The target is a zinc- or iron-chelating protein from Hyphomicrobiales.

Target sequence: MSLSGLQTSAQARTCGPCTLCCKVMGIAALDKPRGRWCPHCKPGKGCDAYEARPDECRTFSCLWLGEGFLGEEWRPDRSKLVLYTEHGGARLVVQTDPGAAGVWRREPWFSQIRAWAAAATAGRRQVLVVTGDSTTIVLPDREENLGRLRDGDQVIVHERHVNGAPAWDVEVVRA

Starting minibinder sequence: MKSFDELSDEEKEEVINKVFELLKKKMGGKIEKLSPSELNDELMQILIFVLMMKGVKPSPPYYFKLLQ

A model of the two together, with the target as the first chain:
């Protein structure tokens, strides 16, 4: 039995030159909206206030940086996508860079996102793509724009069968 | 998309090893403090996440046993 179980480097990843989360993620403590560079970020070089980061930044870790699921093509400064999870892994979020909002539909990322979404839907989990203020859910048969999701909104996926084939309906339950 | 049952024994072992790796990272030494129900819920959530990231469908009976 392999203790790691995967062909991943034993060396912990670092962000290196990647600073994209400092742009695409919001930081409430700094009143920084999503999609705008943090004033403490030197793009491509790092955070000049790293040791004094707000708790939000200290607790955030993009999926590429952690766990070993993602290859180098997913490093956010290359893909223009920041991946993270919500609700203990129930939701995989693909946060786009506003300047490159369409990249998630290009290869090699799109095929992988669809594969994740198919598996997620089968396991009653969700894959969401966030572009600006708009959220799109990715389903096995389509991508559906849900518009703006606010804190507390629930996204519920209902499976039904039409002529023996699965079909999915999406309901947004507003808080 | 492969189901979990269609994975080779080696692939299944990799999934299981990853699940326990992530459980240890998430819980650390606090695993002993979980009730059996809480532990099962944590394992189920982690398993489904690992399968999702590997593009693998949960399948019966593991699906029902782990999700129930």
């Amino acid at each position: 039995m392999s203790l790691s179980g995967l062909q991943t480097s034993a060396q912990a990843r670092t962000c290196g030159p990647c600073t994209l989360c400092c742009k695409v993620m919001g930081i409430a403590a700094l009143d920084k909206p999503r999609g705008r560079w943090c004033p403490h970020c030197k793009p491509g070089k790092g955070c000049d206030a790293y040791e004094a980061r707000p708790d939000e930044c200290r607790t955030f870790s993009c999926l590429w940086l952690g766990e070993g699921f993602l290859g180098e093509e997913w490093r956010p400064d290359r893909s223009k996508l920041v991946l993270y999870t919500e609700h203990g892994g129930a939701r995989l979020v693909v946060q786009t860079d506003p300047g490159a909002a369409g990249v998630w539909r290009r290869e090699p990322w799109f095929s992988q996102i669809r594969a994740w979404a198919a598996a997620a839907t089968a396991g009653r989990r969700q894959v969401l793509v966030v572009t600006g203020d708009s959220t799109t859910i990715v389903l096995p048969d389509r991508e559906e724009n849900l518009g703006r999701l606010r804190d507390g909104d629930q996204v519920i996926v209902h499976e039904r069968h039409v002529n023996g084939a699965p079909a999915w309906d999406v309901e947004v339950v507003r808080a | 998309m492969k189901s979990f049952d269609e994975l080779s024994d080696e692939e299944k072992e990799e999934v299981i090893n990853k699940v326990f790796e992530l459980l240890k990272k998430k819980m650390g030494g606090k695993i002993e403090k979980l009730s059996p129900s809480e532990l099962n819920d944590e394992l189920m959530q982690i398993l489904i996440f690992v399968l999702m990231m590997k593009g693998v469908k949960p399948s019966p009976p593991y699906y029902f046993k782990l999700l129930q």

Every structure and every binding outcome below was computed with a model; nothing was measured in the laboratory.

The first step made one edit to the starting design, D to P at position 9. Carrying it, the binder was predicted to bind about as well as the baseline, so the baseline stayed as it was. Position 9 was in the binder's first helix, and D9 had no steady contact with the target. P9 had none either. The edit exchanged an acidic side chain for a rigid, uncharged one at a place the target did not appear to feel, which probably explains the flat result.

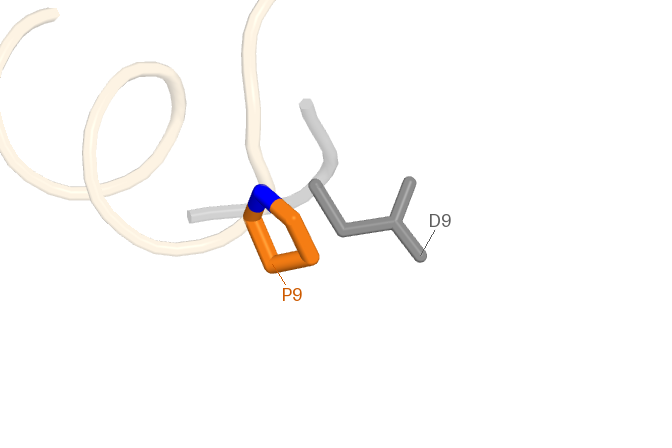
D to P at position 9 of the binder, old side chain in gray and new one in orange; target residues would be blue, but none is close enough to be drawn. In every panel, a dashed line is a polar contact in that particular model; only those that persist from model to model count as bonds in the text.

The next step paired N to K at position 17 with M to V at position 53. Against the baseline, the pair likely lost on binding, and by a wide margin, so neither edit was kept. N17, in the first helix, had no steady contact. M53, in the third helix, was far busier: its side chain lay against the target's L63, F69 and W116, and its backbone hydrogen-bonded to W116. The variant could not be placed with confidence, so its new contacts could not be read. V is shorter than M and may have filled that nonpolar pocket less well, though the edit at 17 was never tested apart from it.

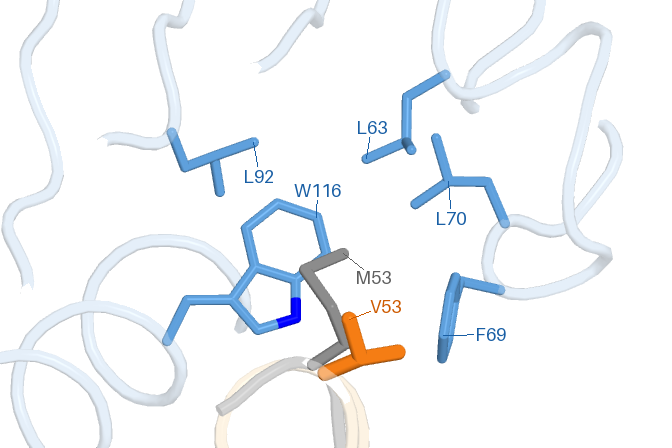
M to V at position 53, laid onto the earlier design's pose, with the target's L63, F69, L70, L92 and W116.

K to F at position 18 came together with V to L at position 56. Our calculations indicated that this pair strongly disfavored complex formation with the target, and the baseline was unchanged. K18 sat in the first helix, where its side chain hydrogen-bonded to the backbone of the target's E67 and also rested on F69. V56, in the loop after the third helix, only grazed A119. F could still have offered bulk to F69, but it has no polar group to replace the hydrogen bond at E67, a plausible cost. With no reliable placement for the variant and two edits made at once, the blame could not be assigned.

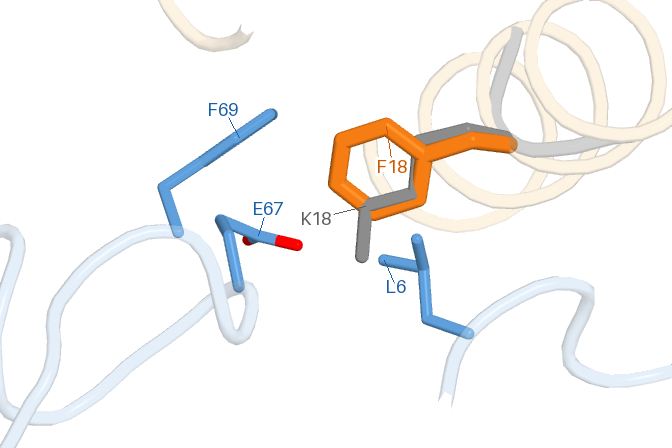
K to F at position 18, laid onto the earlier design's pose, with the target's L6, E67 and F69.

The following step joined I to E at position 48 with G to A at position 55. The predicted interaction between the target and this variant benefited, and both edits were carried forward into a new baseline. In the third helix, I48 had lain against the target's G123 and R125; E48 formed a salt bridge with R125 instead. In the loop just beyond, G55 had only brushed A115 and A119, while A55 settled against A115. Opposite charges at 48 and a little more nonpolar surface at 55 could each have helped, but the step did not show how much either contributed.

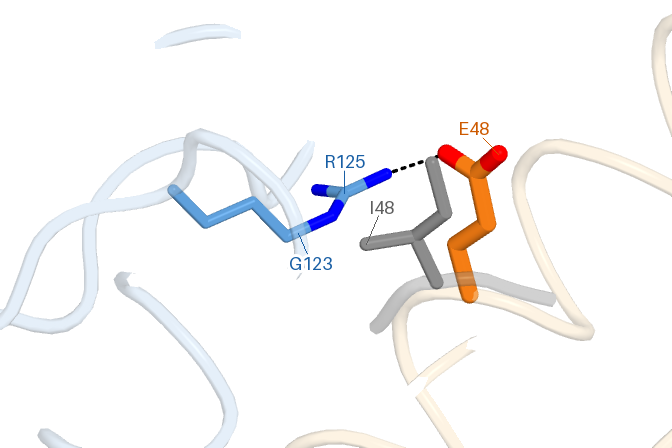
I to E at position 48, with the target's G123 and R125.

K to E at position 26 and L to D at position 43 were then tried on that baseline. Under these edits, predicted affinity for the target went down sharply, and both were dropped. K26, in the first helix, had rested against the target's M1. L43, in the third helix, had no steady contact with the target. The variant had no trustworthy pose, so the fate of the M1 contact was unknown. One possible reason lay inside the binder: D puts a charge where L had been nonpolar, which might have disturbed the fold. The contacts alone did not settle it.

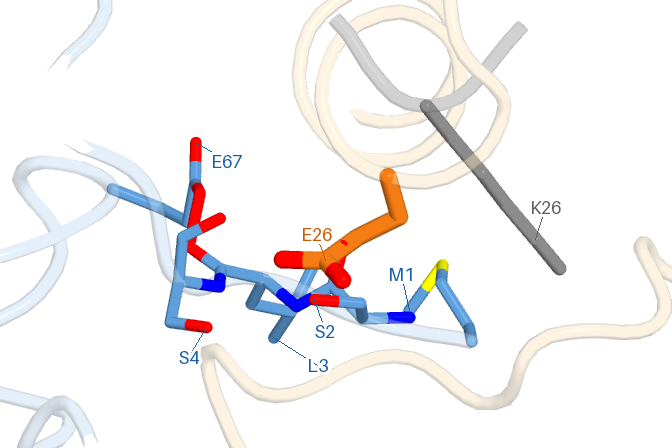
K to E at position 26, laid onto the earlier design's pose, with the target's M1, S2, L3, S4 and E67.

The next step was a single edit, K to Y at position 54. Carrying it, the binder was predicted to bind better than the baseline, and Y54 was kept. K54, at the end of the third helix, had made no steady contact. Y54 lay against the target's L3, S4 and F69. Contacts also appeared in the first helix and the loop before it: the binder's L7 and E11 now touched L3, and E14 touched S2. Because the edit stood alone, the gain could be credited to it. The likely reason is that a large aromatic side chain covered nonpolar surface that K had left open.

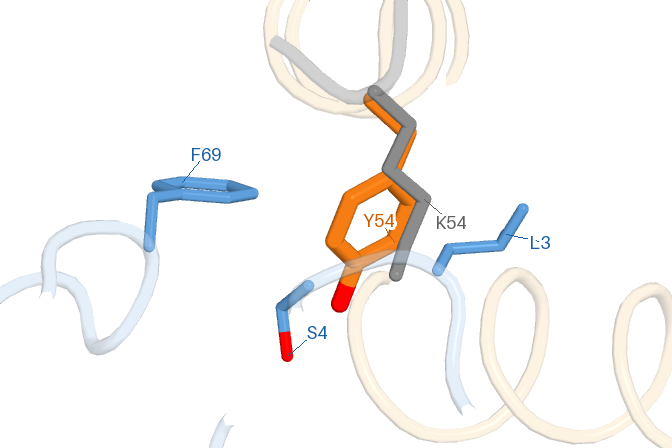
K to Y at position 54, with the target's L3, S4 and F69.

Q to N at position 45 was combined with E to L at position 48, the position edited earlier. Against the baseline, this pair likely won on binding, and both edits were carried forward. Q45 had barely reached the target's R125; the side chain of N45 hydrogen-bonded to R125 and to the backbone of G88. L48 gave up the salt bridge that E48 had made with R125 but still packed against that residue. Elsewhere the binder's M52 gained contact with L92 and lost it with R125, L22 gained contact with E67, K25 lost a hydrogen bond to the backbone of G66, and V50 drew back from F69. The new polar contacts of N45 may have outweighed the lost salt bridge, but the two edits were not separated.

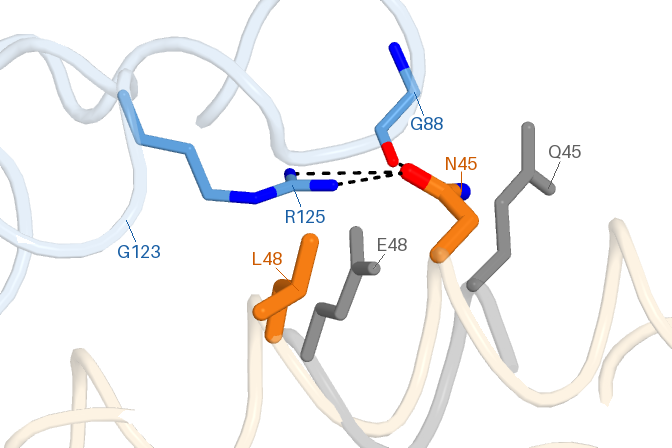
Q to N at position 45 and E to L at position 48, with the target's G88, G123 and R125.

The next step put I back at position 48, in place of L, and changed V to G at position 56. Our calculations indicated that the pair strongly disfavored complex formation with the target, so L48 and V56 stayed. L48 had packed against R125, and V56 had only skimmed A119. No dependable pose was available for the variant. L and I are similar in size and polarity, and the starting design had carried I48 in a readable interface. Suspicion therefore leaned toward G56, which removes the side chain and makes the loop more flexible, though this remained unproven.

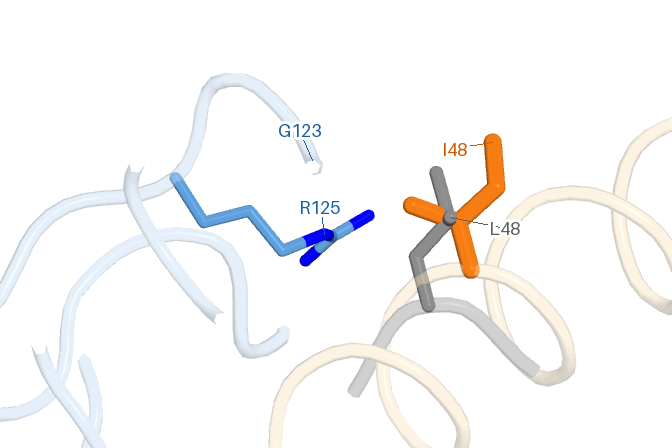
L to I at position 48, laid onto the earlier design's pose, with the target's G123 and R125.

D to P at position 9 was tried again, now on the improved baseline. The predicted interaction between the target and this variant was essentially unaffected, and D9 was retained. Neither side chain had a steady contact with the target. The binder's L22 lost its contact with E67, yet the outcome did not move. The repeat agreed with the first attempt: position 9 seemed to lie outside the working surface in both settings.

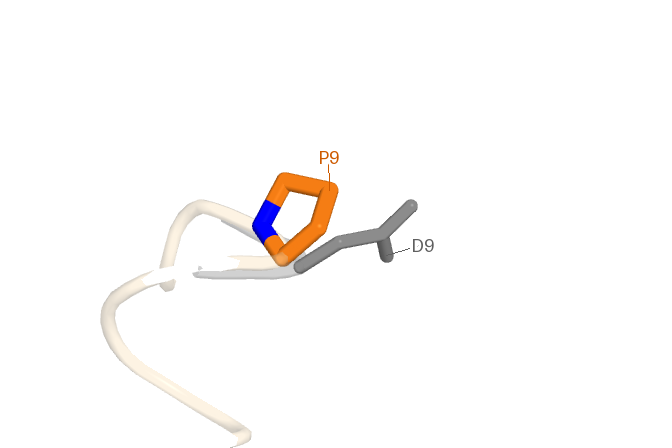
D to P at position 9 in the improved design; no target residue is close enough to be drawn.

I to F at position 16 was a single edit in the first helix. Under it, predicted affinity for the target held steady, and I16 stayed in the baseline. Neither I nor the larger, aromatic F touched the target steadily. Small shifts occurred elsewhere: V50 regained contact with F69, while L22 lost contact with E67. With no direct contact at position 16, added bulk there probably had little to act on.

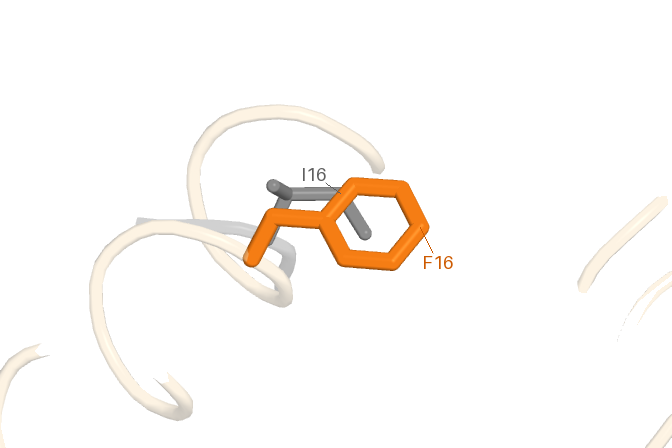
I to F at position 16; no target residue is close enough to be drawn.

Y to N at position 54 was paired with V to T at position 56. Carrying both, the binder was predicted to bind far worse than the baseline, and neither was kept. Y54 had covered the target's L3, S4 and F69, while V56 had only a marginal contact with A119. The variant's pose was too uncertain to show what replaced them. N is small and polar, so it probably could not restore the broad aromatic contact. That fits the earlier gain from K to Y, although T56 may have added to the loss.

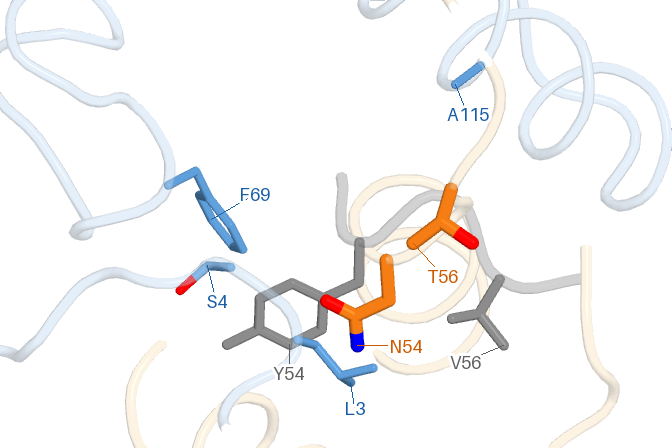
Y to N at position 54 and V to T at position 56, laid onto the earlier design's pose, with the target's L3, S4, F69 and A115.

L to F at position 66 altered the fourth helix. Against the baseline, the edit likely tied on binding, and L66 remained. Neither residue made steady contact with the target. E14, far away in the first helix, gained a hydrogen bond to S4, but the prediction did not improve with it. As at positions 9 and 16, changing a side chain away from the interface appeared to matter little.

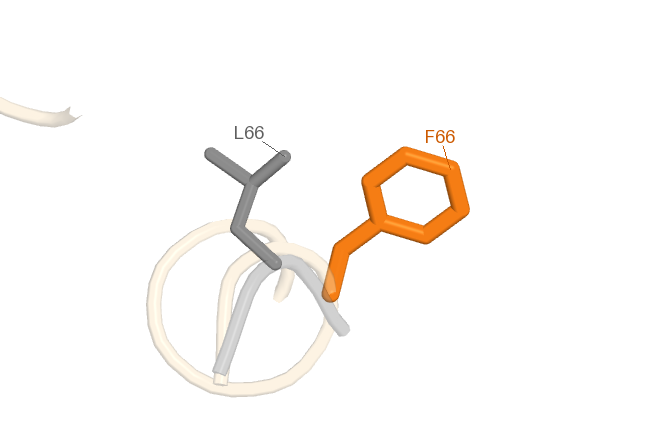
L to F at position 66; no target residue is close enough to be drawn.

K to E at position 25 was tried with V to A at position 50. Our calculations indicated that the pair strongly disfavored complex formation with the target, and it was rejected. K25, in the first helix, had packed against the target's E67 and formed a salt bridge with it. V50, in the third helix, had been only at the edge of F69. The new contacts could not be read reliably. E25 would have set a negative charge near E67 in place of a positive one, a likely source of repulsion, but the smaller A50 was changed at the same time.

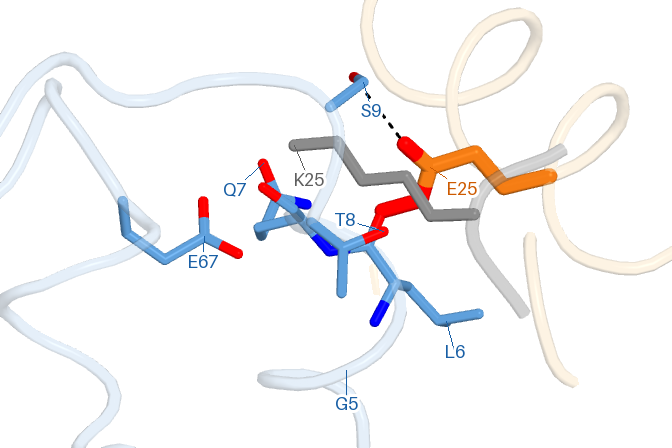
K to E at position 25, with the target's G5, L6, Q7, T8, S9 and E67.

The same two positions were then edited differently, K to N at 25 and V to W at 50. The predicted interaction between the target and this variant suffered badly, and the baseline again stood. N25 is neutral, so it could not have kept the salt bridge K25 made with E67. W50 offered much more bulk than V50 beside F69. Once more the pose was not trustworthy. Loss of the positive charge was common to both steps at 25 and may explain both failures, but position 50 changed each time too.

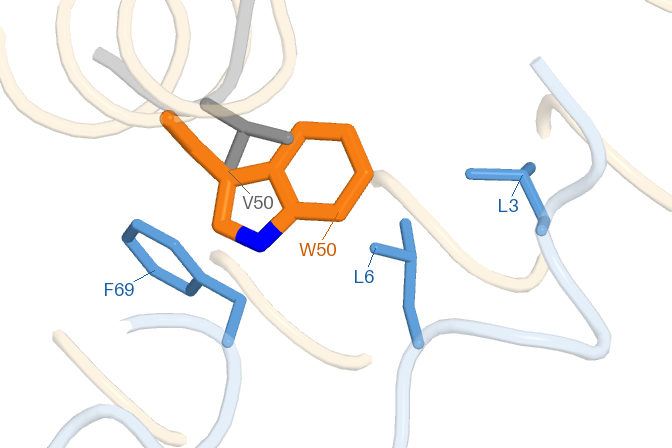
V to W at position 50, with the target's L3, L6 and F69.

E to H at position 21 was combined with N to H at position 45. Under these edits, predicted affinity for the target held steady, and the baseline kept E21 and N45. E21, in the first helix, had sat near the target's E67 with the same charge; H21 only grazed that residue. H45 kept the hydrogen bond to R125 but lost the one to the backbone of G88. Easing the like charges at 21 might have offset that loss, or neither change may have mattered much.

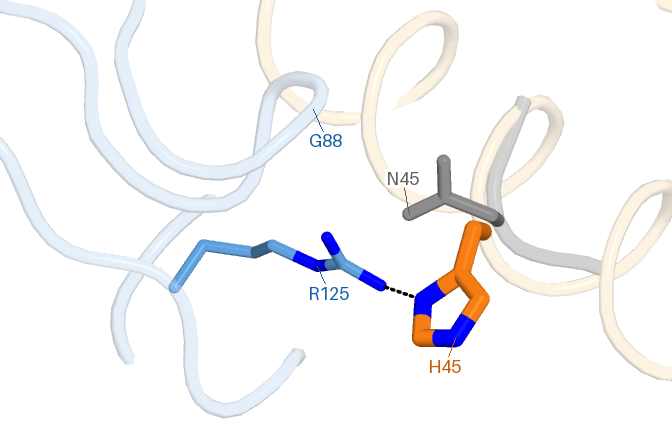
N to H at position 45, with the target's G88 and R125.

E to Y at position 14 came with V to K at position 15. Carrying both, the binder was predicted to bind far worse than the baseline, and neither edit was adopted. E14 had touched the target's S2 and L3, and its side chain had hydrogen-bonded to the backbone of L3. V15 had made only light contact with L3. No firm pose was found for the variant. Y14 was bulkier and uncharged, and K15 exchanged a nonpolar side chain for a charged one; either could have upset this close-fitting stretch.

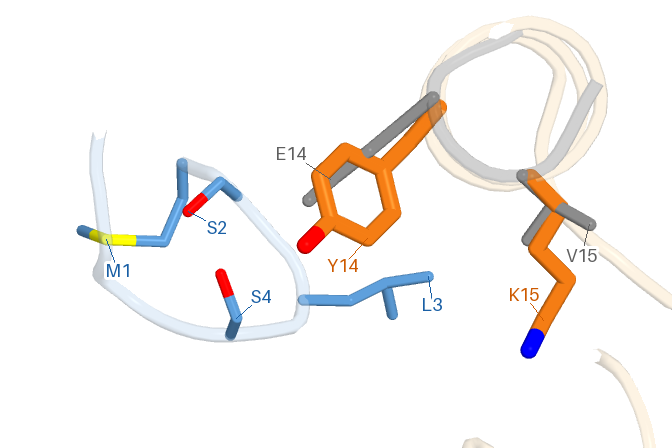
E to Y at position 14 and V to K at position 15, laid onto the earlier design's pose, with the target's M1, S2, L3 and S4.

The overall best was therefore the design with N45, L48, Y54 and A55, predicted to bind far better than the start and modelled with a confident interface.

Best design sequence: MKSFDELSDEEKEEVINKVFELLKKKMGGKIEKLSPSELNDELMNILLFVLMMYAVKPSPPYYFKLLQ

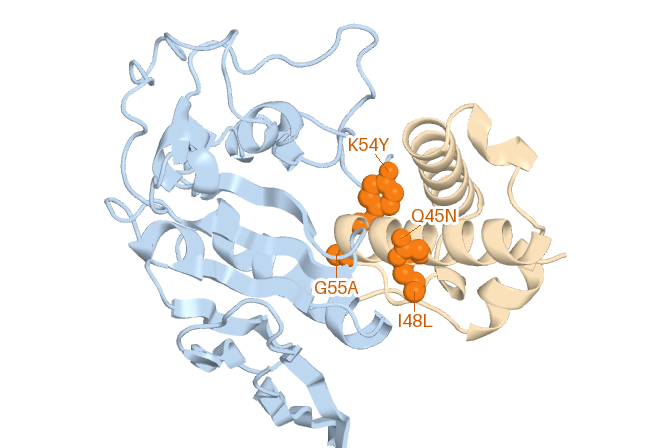
The whole final complex, target in pale blue and binder in pale orange, with the side chains that differ from the start shown as orange spheres.

Taken together, the predictions favored a binder that covers the target's nonpolar surface and answers its charges. The clearest lesson was at position 54, where a large aromatic side chain was favored against L3, S4 and F69. M53 filled the neighboring ground around L63, F69, L92 and W116, and a long nonpolar side chain looked worth keeping there. Around E67, the predictions favored positive, hydrogen-bonding side chains at 18 and 25; losing them coincided with large predicted losses, though always alongside a second edit. At 45, a polar side chain able to reach R125 looked suitable, and either N or H was tolerated. At 48, E and L each appeared in improved designs, so the need there was less settled. Small or compact nonpolar residues, such as A55 and P58, suited the stretch from A115 to G123.

The predictions advised caution at 14 and 15, beside the target's first residues, and at 56, where L, G and T each accompanied a large loss despite V56's slight contact. None of those was tested alone. Edits at 9, 16 and 66, away from the target, changed little and offered small prospect of gain.